# Side-chain requirements at a basic site on an OmpA family protein

The site on this bacterial OmpA family protein posed a mixed chemical problem. Arginines and lysines lay among nonpolar side chains and exposed backbone, so an antibody had to accommodate positive charge while covering surface that offered few polar partners.

Target sequence: MKPDGAKILDRLVEFLNQNPDKRVELEGHADWIGTEKYNQGLSERRAASVRNYLVKKGINLNRITTRGFGELKPIADNKTREGRAKNRRVEVKVR

Starting antibody Fv: VH: QVQLVETGGGLVQPGGSLRLSCEASEITLSKYEMTWVRQAPGKGLEWVSLIDEDGNTVLSDSLKGRFTVSRDNSKNTMNLEMNSLRAGDTAVYYCARLNEINSRSMDVWGQGTTVTVSS VL: AIQLTQSPSSLSASVGDRVTITCQATHDLYSELNWYQQKPGKAPKLLIYDADTLETGVPSRFSGSGFGTTFTFTISSLQPEDIATYFCHQTYDSELIFGPGTKVEIK

Backbone model:
């Protein structure tokens, strides 16, 4: 069972509240099913949904940037179900 | 105006085979992800398969090895080839278009075709 | 594989009542969950995509919310034409699994 993303993001909210000078970049990613154009849009939407969650939890929008990488930055083998699951992700970069 | 029409349903014996077709009008199927969804009598919706614009396919784990999804671009149809049919495959089979921009939502559905597997 | 549950499995309510249906996922879906209405004898109809965005032409009494593993579908004031079964549907991966459905009836 994969971890609850909302619980993980709530810990990020706590961190950002405790460190008001920190900003985050949200980097969306997809697996390779579908076209590159589709997956670019999907990865952007995935990052934006995390941003919207953080904003709803009170993080100021000016502390958050988003970027989608489509299917172009895999971290695992897209030929396997397990690899595709790892590629579907949003990476959080704290600055 | 956009329409999907499923054909090929009917009565078939256990162990038999059947081929369903989904024909589209007013859209070119190869420009969209397409999907098959089935519904057994009195039951919920069960996703069957997906075919993307590039021809990559994904099937439900329980149906792998028995079902194959394909597309015929010259006829603007999507097909579902069903083999080794069982009573549990009795259902109404729908085809649907996925809207990639709108979260792979199934925004256009056919009316369904009925498959009955019985002796 | 991702699994979805819905609660309640069925409900009866009066015209004008607020109706709420919950969908639970075994995996984080982010916001990638859609809702469908199916009236008896008909194909399903898309109501809501991406957790909370209303499909064009869908009445505003329908709404959705949620993120992660818990999602809520609401009919703010139940109408007679809303008798249907409602399904959630995940699109986080390409295995586009549906929830089991919630049957809504009028008292």

Binder residues are marked HC (heavy chain) or LC (light chain), and target residues carry no prefix. Numbering is sequential along each chain and follows no antibody scheme. All structures and outcomes here were predicted by computation, and none was measured. Each step was compared with the reference, the best design up to that point, which was initially the starting Fv.

## Light-chain loops L1 and L3

Step 1 changed LC Glu95 to Thr in CDR-L3, where the glutamate formed a salt bridge with Arg81. The variant ranked lower and could not be placed reliably on the target. A short, neutral threonine probably could not replace the charge pair.

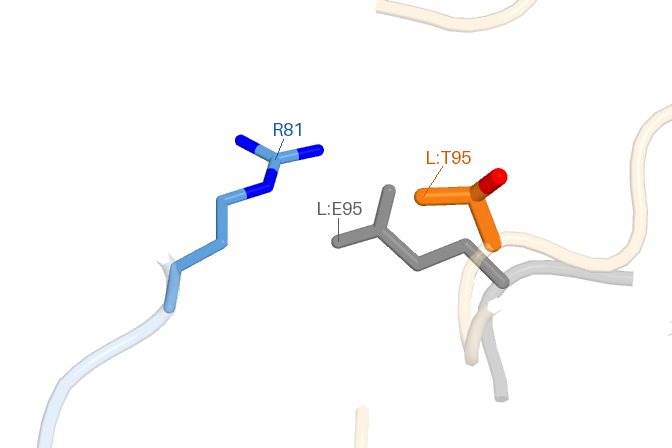
LC Glu95 to Thr near Arg81, overlaid on the reference pose, with the old side chain gray, the new one orange and target residues blue. Dashes in these pictures mark polar contacts in a single prediction; the text follows the consensus of the predictions, so the two can differ.

Step 2 mutated LC Tyr30 to Asp in CDR-L1. The tyrosine lay against Arg46, Val50 and Val90 and hydrogen-bonded to the Val90 backbone. The mutation was predicted to impair binding, and no dependable pose emerged. Aspartate presumably lacked the reach for that bond and suited the valines poorly.

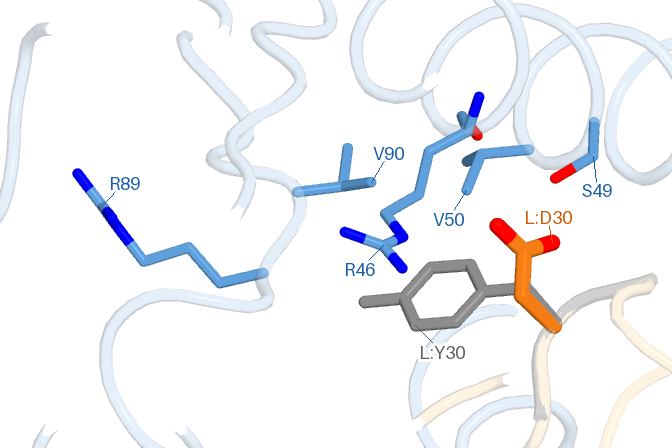
LC Tyr30 to Asp, overlaid on the reference pose beside Arg46, Val50 and Val90.

In step 3, LC Ser31 to Lys replaced a neighboring residue that only grazed Ser49. This design ranked worse, with its placement uncertain. The old contact explained little, although added positive charge may have been unwelcome on a basic surface.

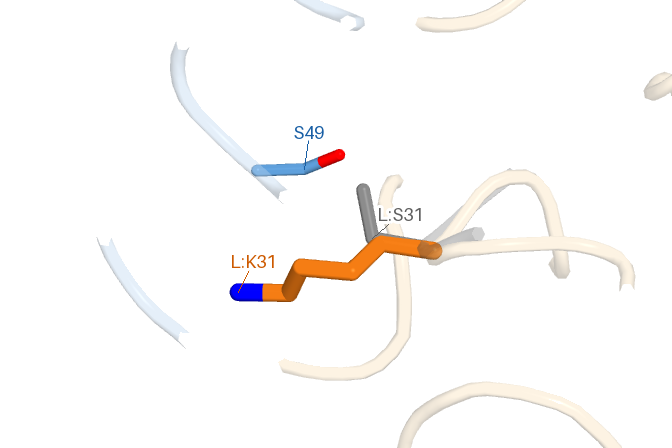
LC Ser31 to Lys near Ser49, overlaid on the reference pose.

Step 4, LC Glu32 to Asp, shortened a side chain that formed a salt bridge with Arg46. The change was expected to hurt, and the model settled on no convincing complex. Since the charge was retained, reach probably mattered. The starting design remained the reference.

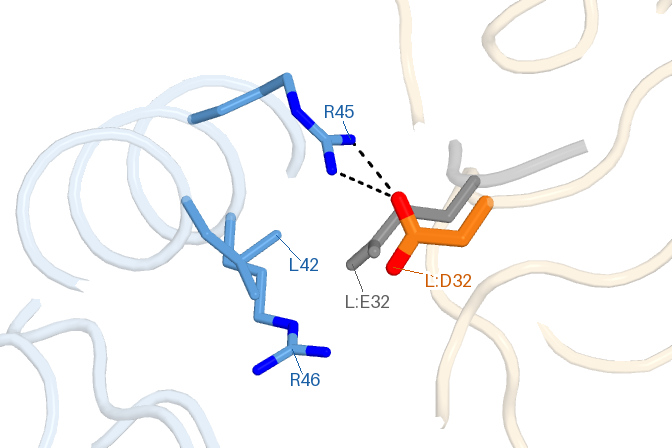
LC Glu32 to Asp with Leu42, Arg45 and Arg46.

## Around the Gly34 loop and the arginines

Step 5 combined HC Asp52 to Ser in CDR-H2 with HC Ile101 to Tyr in CDR-H3. The aspartate rested on Gly34 and hydrogen-bonded to its backbone, while the isoleucine brushed Arg45. The pair ranked far higher and was carried into a new reference.

HC Ser52 made no stable contact, and HC Tyr101 only skimmed Lys37 and Arg45. LC Tyr30 gained packing on Arg89, while HC Glu53 left Thr35 and HC Arg104 lost its bond to the Ile33 backbone. These shifts did not explain so large a gain, and neither mutation could be credited alone.

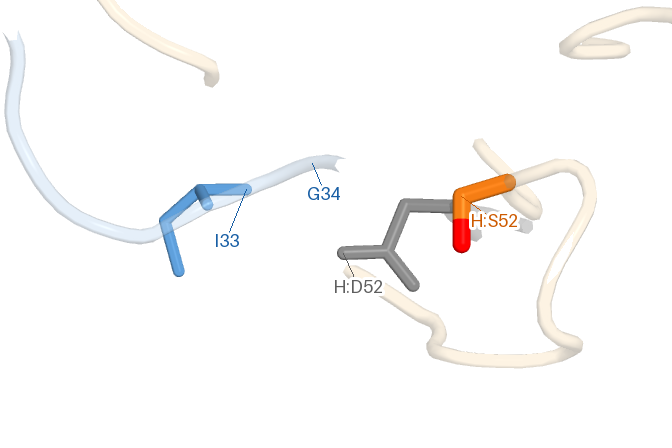
HC Asp52 to Ser beside Ile33 and Gly34.

Step 6 paired LC Asp28 to Glu with LC Tyr92 to Leu. The aspartate made marginal contact with Gly5. The tyrosine packed against Arg46 and Arg88, bonding to Arg46 through its own backbone and also to the backbone of Arg88. Together the mutations ranked lower.

LC Glu28 gained a hydrogen bond to the Gly5 backbone. LC Leu92 kept the Arg46 bond and Arg88 packing but lost the other two contacts, and LC Ser94 left Ile33. Removing the ring was a plausible cause, though it was not tested separately.

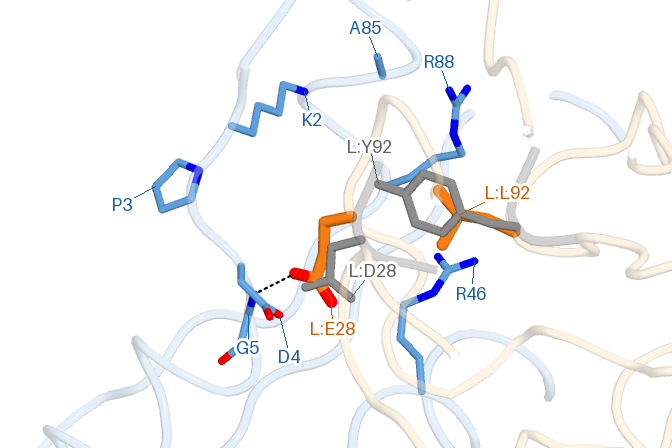
LC Asp28 to Glu and LC Tyr92 to Leu, with target residues including Gly5, Arg46 and Arg88.

Step 7 changed LC Asp93 to Glu, where the aspartate packed against Arg88 and formed a salt bridge with it. The ranking was essentially unchanged, and the reference was kept. Glutamate bridged both Arg81 and Arg88, but its Arg88 packing disappeared, as did LC His27 packing on Lys2 and the LC Tyr92 bond to Arg46. Gains and losses apparently balanced.

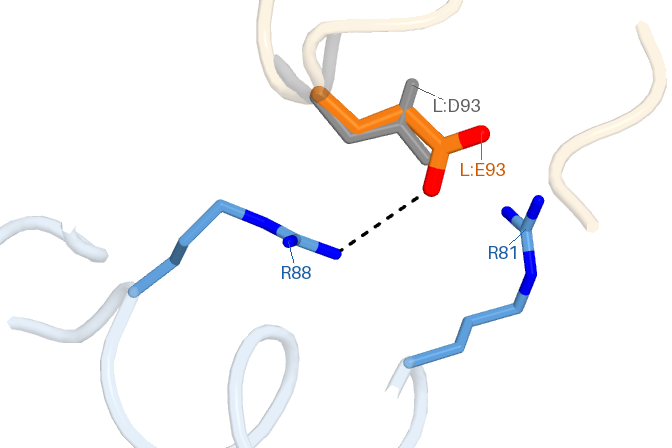
LC Asp93 to Glu with Arg81 and Arg88.

In step 8, HC Arg104 to Leu replaced a CDR-H3 residue that lay against Tyr38. The design ranked far worse and yielded no trustworthy pose. Arginine can stack on an aromatic ring and donate hydrogen bonds, a combination that leucine probably could not mimic.

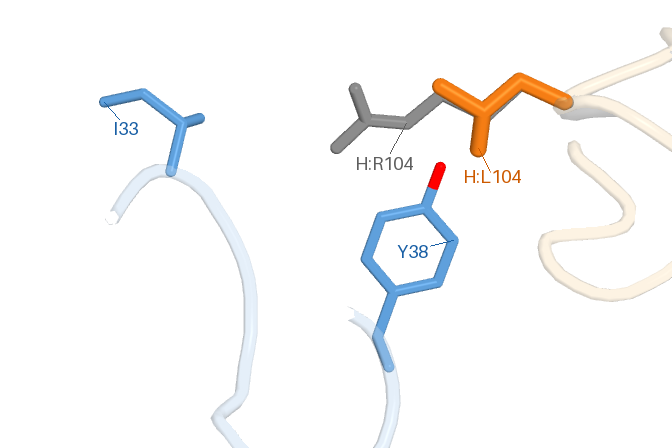
HC Arg104 to Leu, overlaid on the reference pose near Ile33 and Tyr38.

Step 9 returned to the Arg81 salt bridge with LC Glu95 to Leu. The mutation was predicted to impair binding. Leucine scarcely reached Arg81, LC Asp93 lost its salt bridge with Arg88, and LC Tyr30 no longer packed on Arg89. With the threonine result, this suggested that the position needed its negative charge.

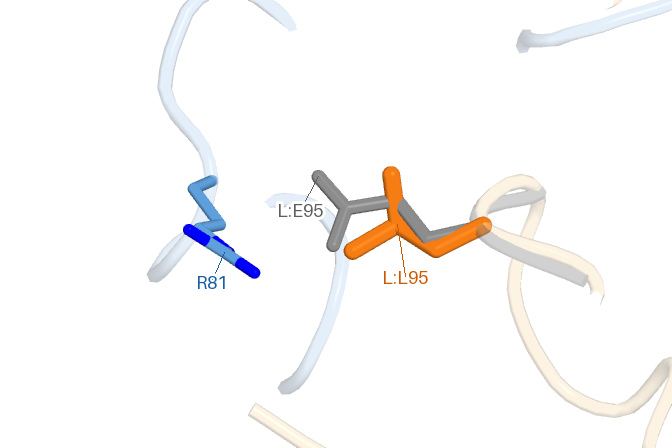
LC Glu95 to Leu beside Arg81.

## Light-chain aromatic residues

Step 10, LC Tyr30 to Phe, removed the hydroxyl from a residue that contacted Arg46, Val50, Arg89 and Val90 and bonded to the Val90 backbone. The variant ranked far lower. Phenylalanine retained only the valine packing. LC Glu32 gained packing on Arg46, while LC His27 lost Lys2. The hydroxyl appeared to anchor the ring, and the earlier aspartate result suggested that polarity alone was insufficient.

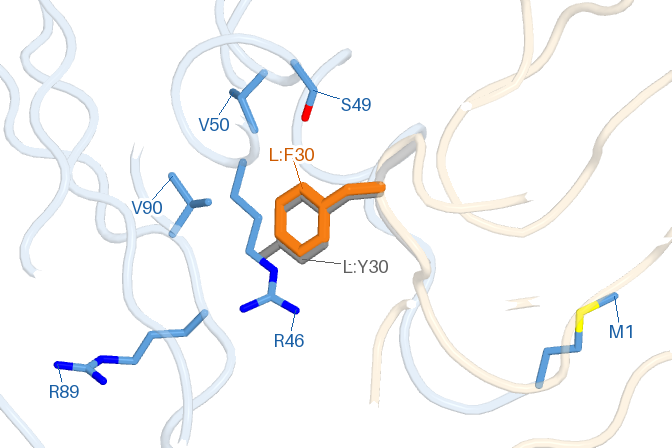
LC Tyr30 to Phe, with target residues including Arg46, Val50, Arg89 and Val90.

Step 11 made the same substitution in CDR-L3, LC Tyr92 to Phe, at the ring that packed on Arg46 and Arg88 and hydrogen-bonded to both. It ranked higher and became the reference. Phenylalanine gave up the bond to the Arg88 backbone but, unlike leucine, still packed on both arginines. The lost bond may not have repaid the cost of taking a hydroxyl out of water.

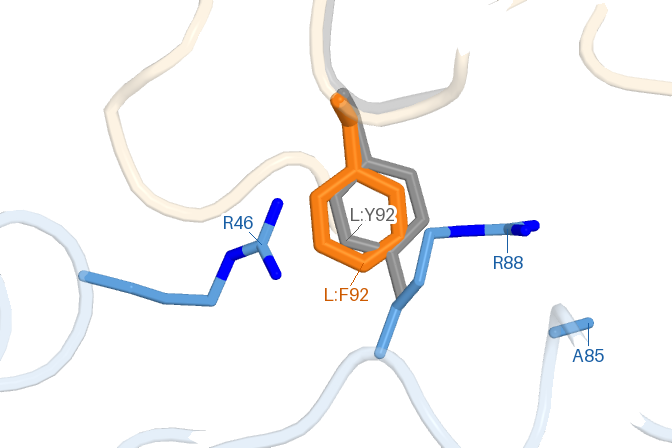
LC Tyr92 to Phe with Arg46, Ala85 and Arg88.

## CDR-H3 and acidic positions on both chains

Step 12 mutated HC Ser105 to Ile, at a CDR-H3 position without persistent target contact. The change was expected to help and joined the reference.

Isoleucine also stayed clear of the target, but its neighbors shifted. HC Asn102 gained packing on Gly41 and a backbone hydrogen bond to Arg45, while HC Glu100 lost its contacts with Tyr38 and Arg45. HC Arg104 exchanged a hydrogen bond to Tyr38 for one to the Ile33 backbone. The branched side chain may have favored a different loop shape.

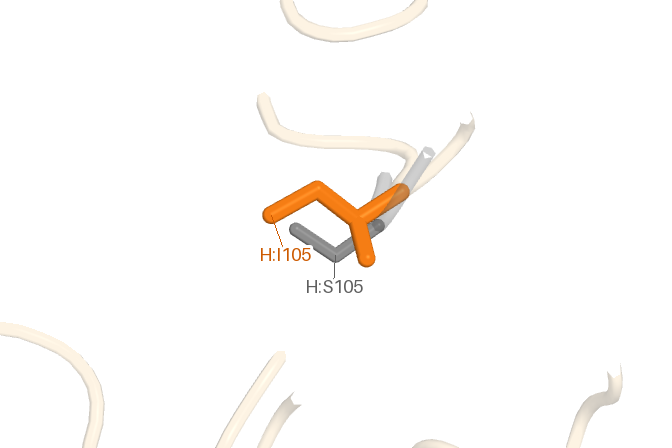
HC Ser105 to Ile, with no target residue close enough to be drawn.

Step 13 combined LC Asp50 to Leu in CDR-L2 with LC Asp93 to Arg. These aspartates formed salt bridges with Arg45 and Arg88, respectively, and the latter also packed on its partner. The double mutant ranked far worse, with no reliable placement. Removing both acids and adding a cation probably spoiled the charge match, but the share of each mutation was unknown.

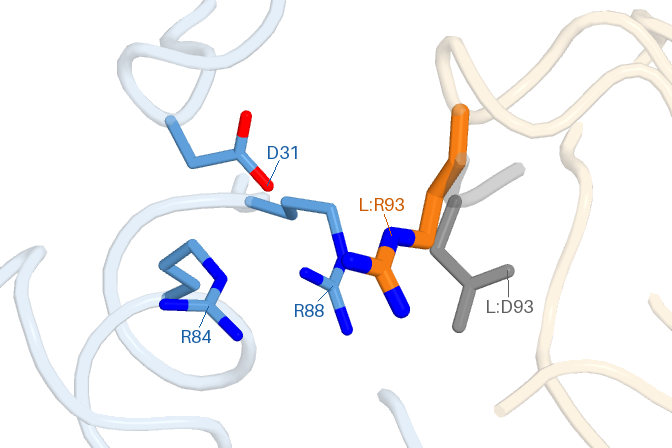
LC Asp93 to Arg with Asp31, Arg84 and Arg88.

In step 14, HC Glu33 to Arg reversed the charge of a CDR-H1 residue in light contact with Gly34 and Tyr38. It ranked lower. The arginine packed on Tyr38 and hydrogen-bonded to it, and HC Ser103 also gained packing there. However, HC Asn102 lost its Gly41 and Arg45 contacts, and HC Arg104 lost its Ile33 bond. The new contacts apparently came at the expense of the CDR-H3 arrangement.

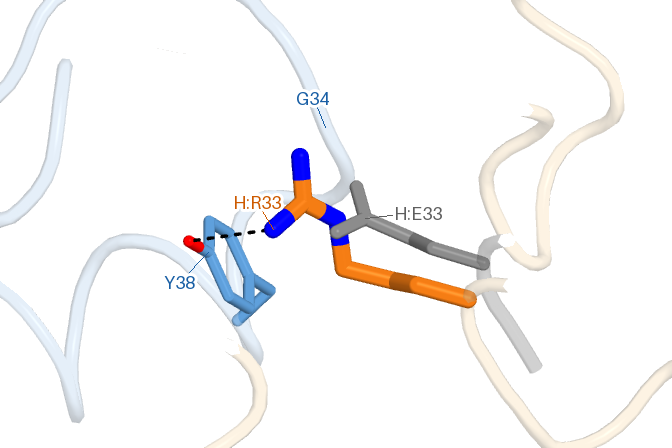
HC Glu33 to Arg near Gly34 and Tyr38.

Step 15 replaced the same lightly contacting residue by mutating HC Glu33 to Leu. This change was expected to hurt. Leucine made no lasting contact. HC Arg104 regained its Tyr38 bond, but HC Asn102 again left Gly41, and LC Asp50 lost its salt bridge with Arg45. Both replacements suggested that the glutamate supported CDR-H3 indirectly.

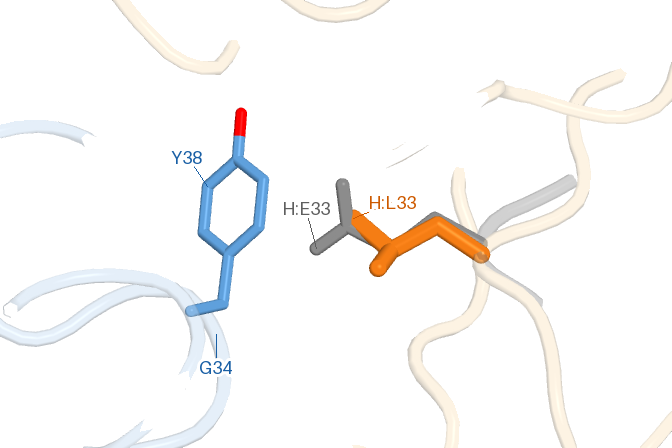
HC Glu33 to Leu near Gly34 and Tyr38.

## The complete interface

The best design was the reference from step 12, carrying HC Asp52 to Ser, HC Ile101 to Tyr, HC Ser105 to Ile and LC Tyr92 to Phe. It ranked far higher than the start, and its interface was predicted with confidence.

Final antibody Fv: VH: QVQLVETGGGLVQPGGSLRLSCEASEITLSKYEMTWVRQAPGKGLEWVSLISEDGNTVLSDSLKGRFTVSRDNSKNTMNLEMNSLRAGDTAVYYCARLNEYNSRIMDVWGQGTTVTVSS VL: AIQLTQSPSSLSASVGDRVTITCQATHDLYSELNWYQQKPGKAPKLLIYDADTLETGVPSRFSGSGFGTTFTFTISSLQPEDIATYFCHQTFDSELIFGPGTKVEIK

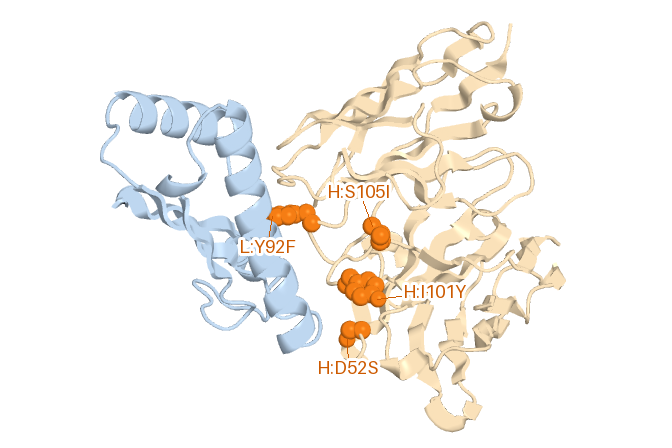
The final complex, with the target pale blue, the binder pale orange and side chains that differ from the start shown as orange spheres.

The predictions favored acids facing the target's arginines: glutamate at LC 32 for Arg45 and Arg46, glutamate at LC 95 for Arg81, and either acid at LC 93 for Arg88. LC Asp50 also paired with Arg45, although it was never changed alone. Tyrosine was preferred at LC 30, where it bonded to the Val90 backbone, and phenylalanine at LC 92, against Arg46 and Arg88. Framework residue LC Phe67 covered the patch around Leu9, Val50 and Tyr53 but went untested.

On the heavy chain, the predictions favored Arg104 against Tyr38, with Glu33 and Ile105 apparently supporting CDR-H3, and Ser52 and Tyr101 as a pair. They argued against neutralizing or shortening the glutamates that paired with arginines, adding positive charge at this basic face, removing the LC Tyr30 hydroxyl, or gaining a local contact by disturbing CDR-H3.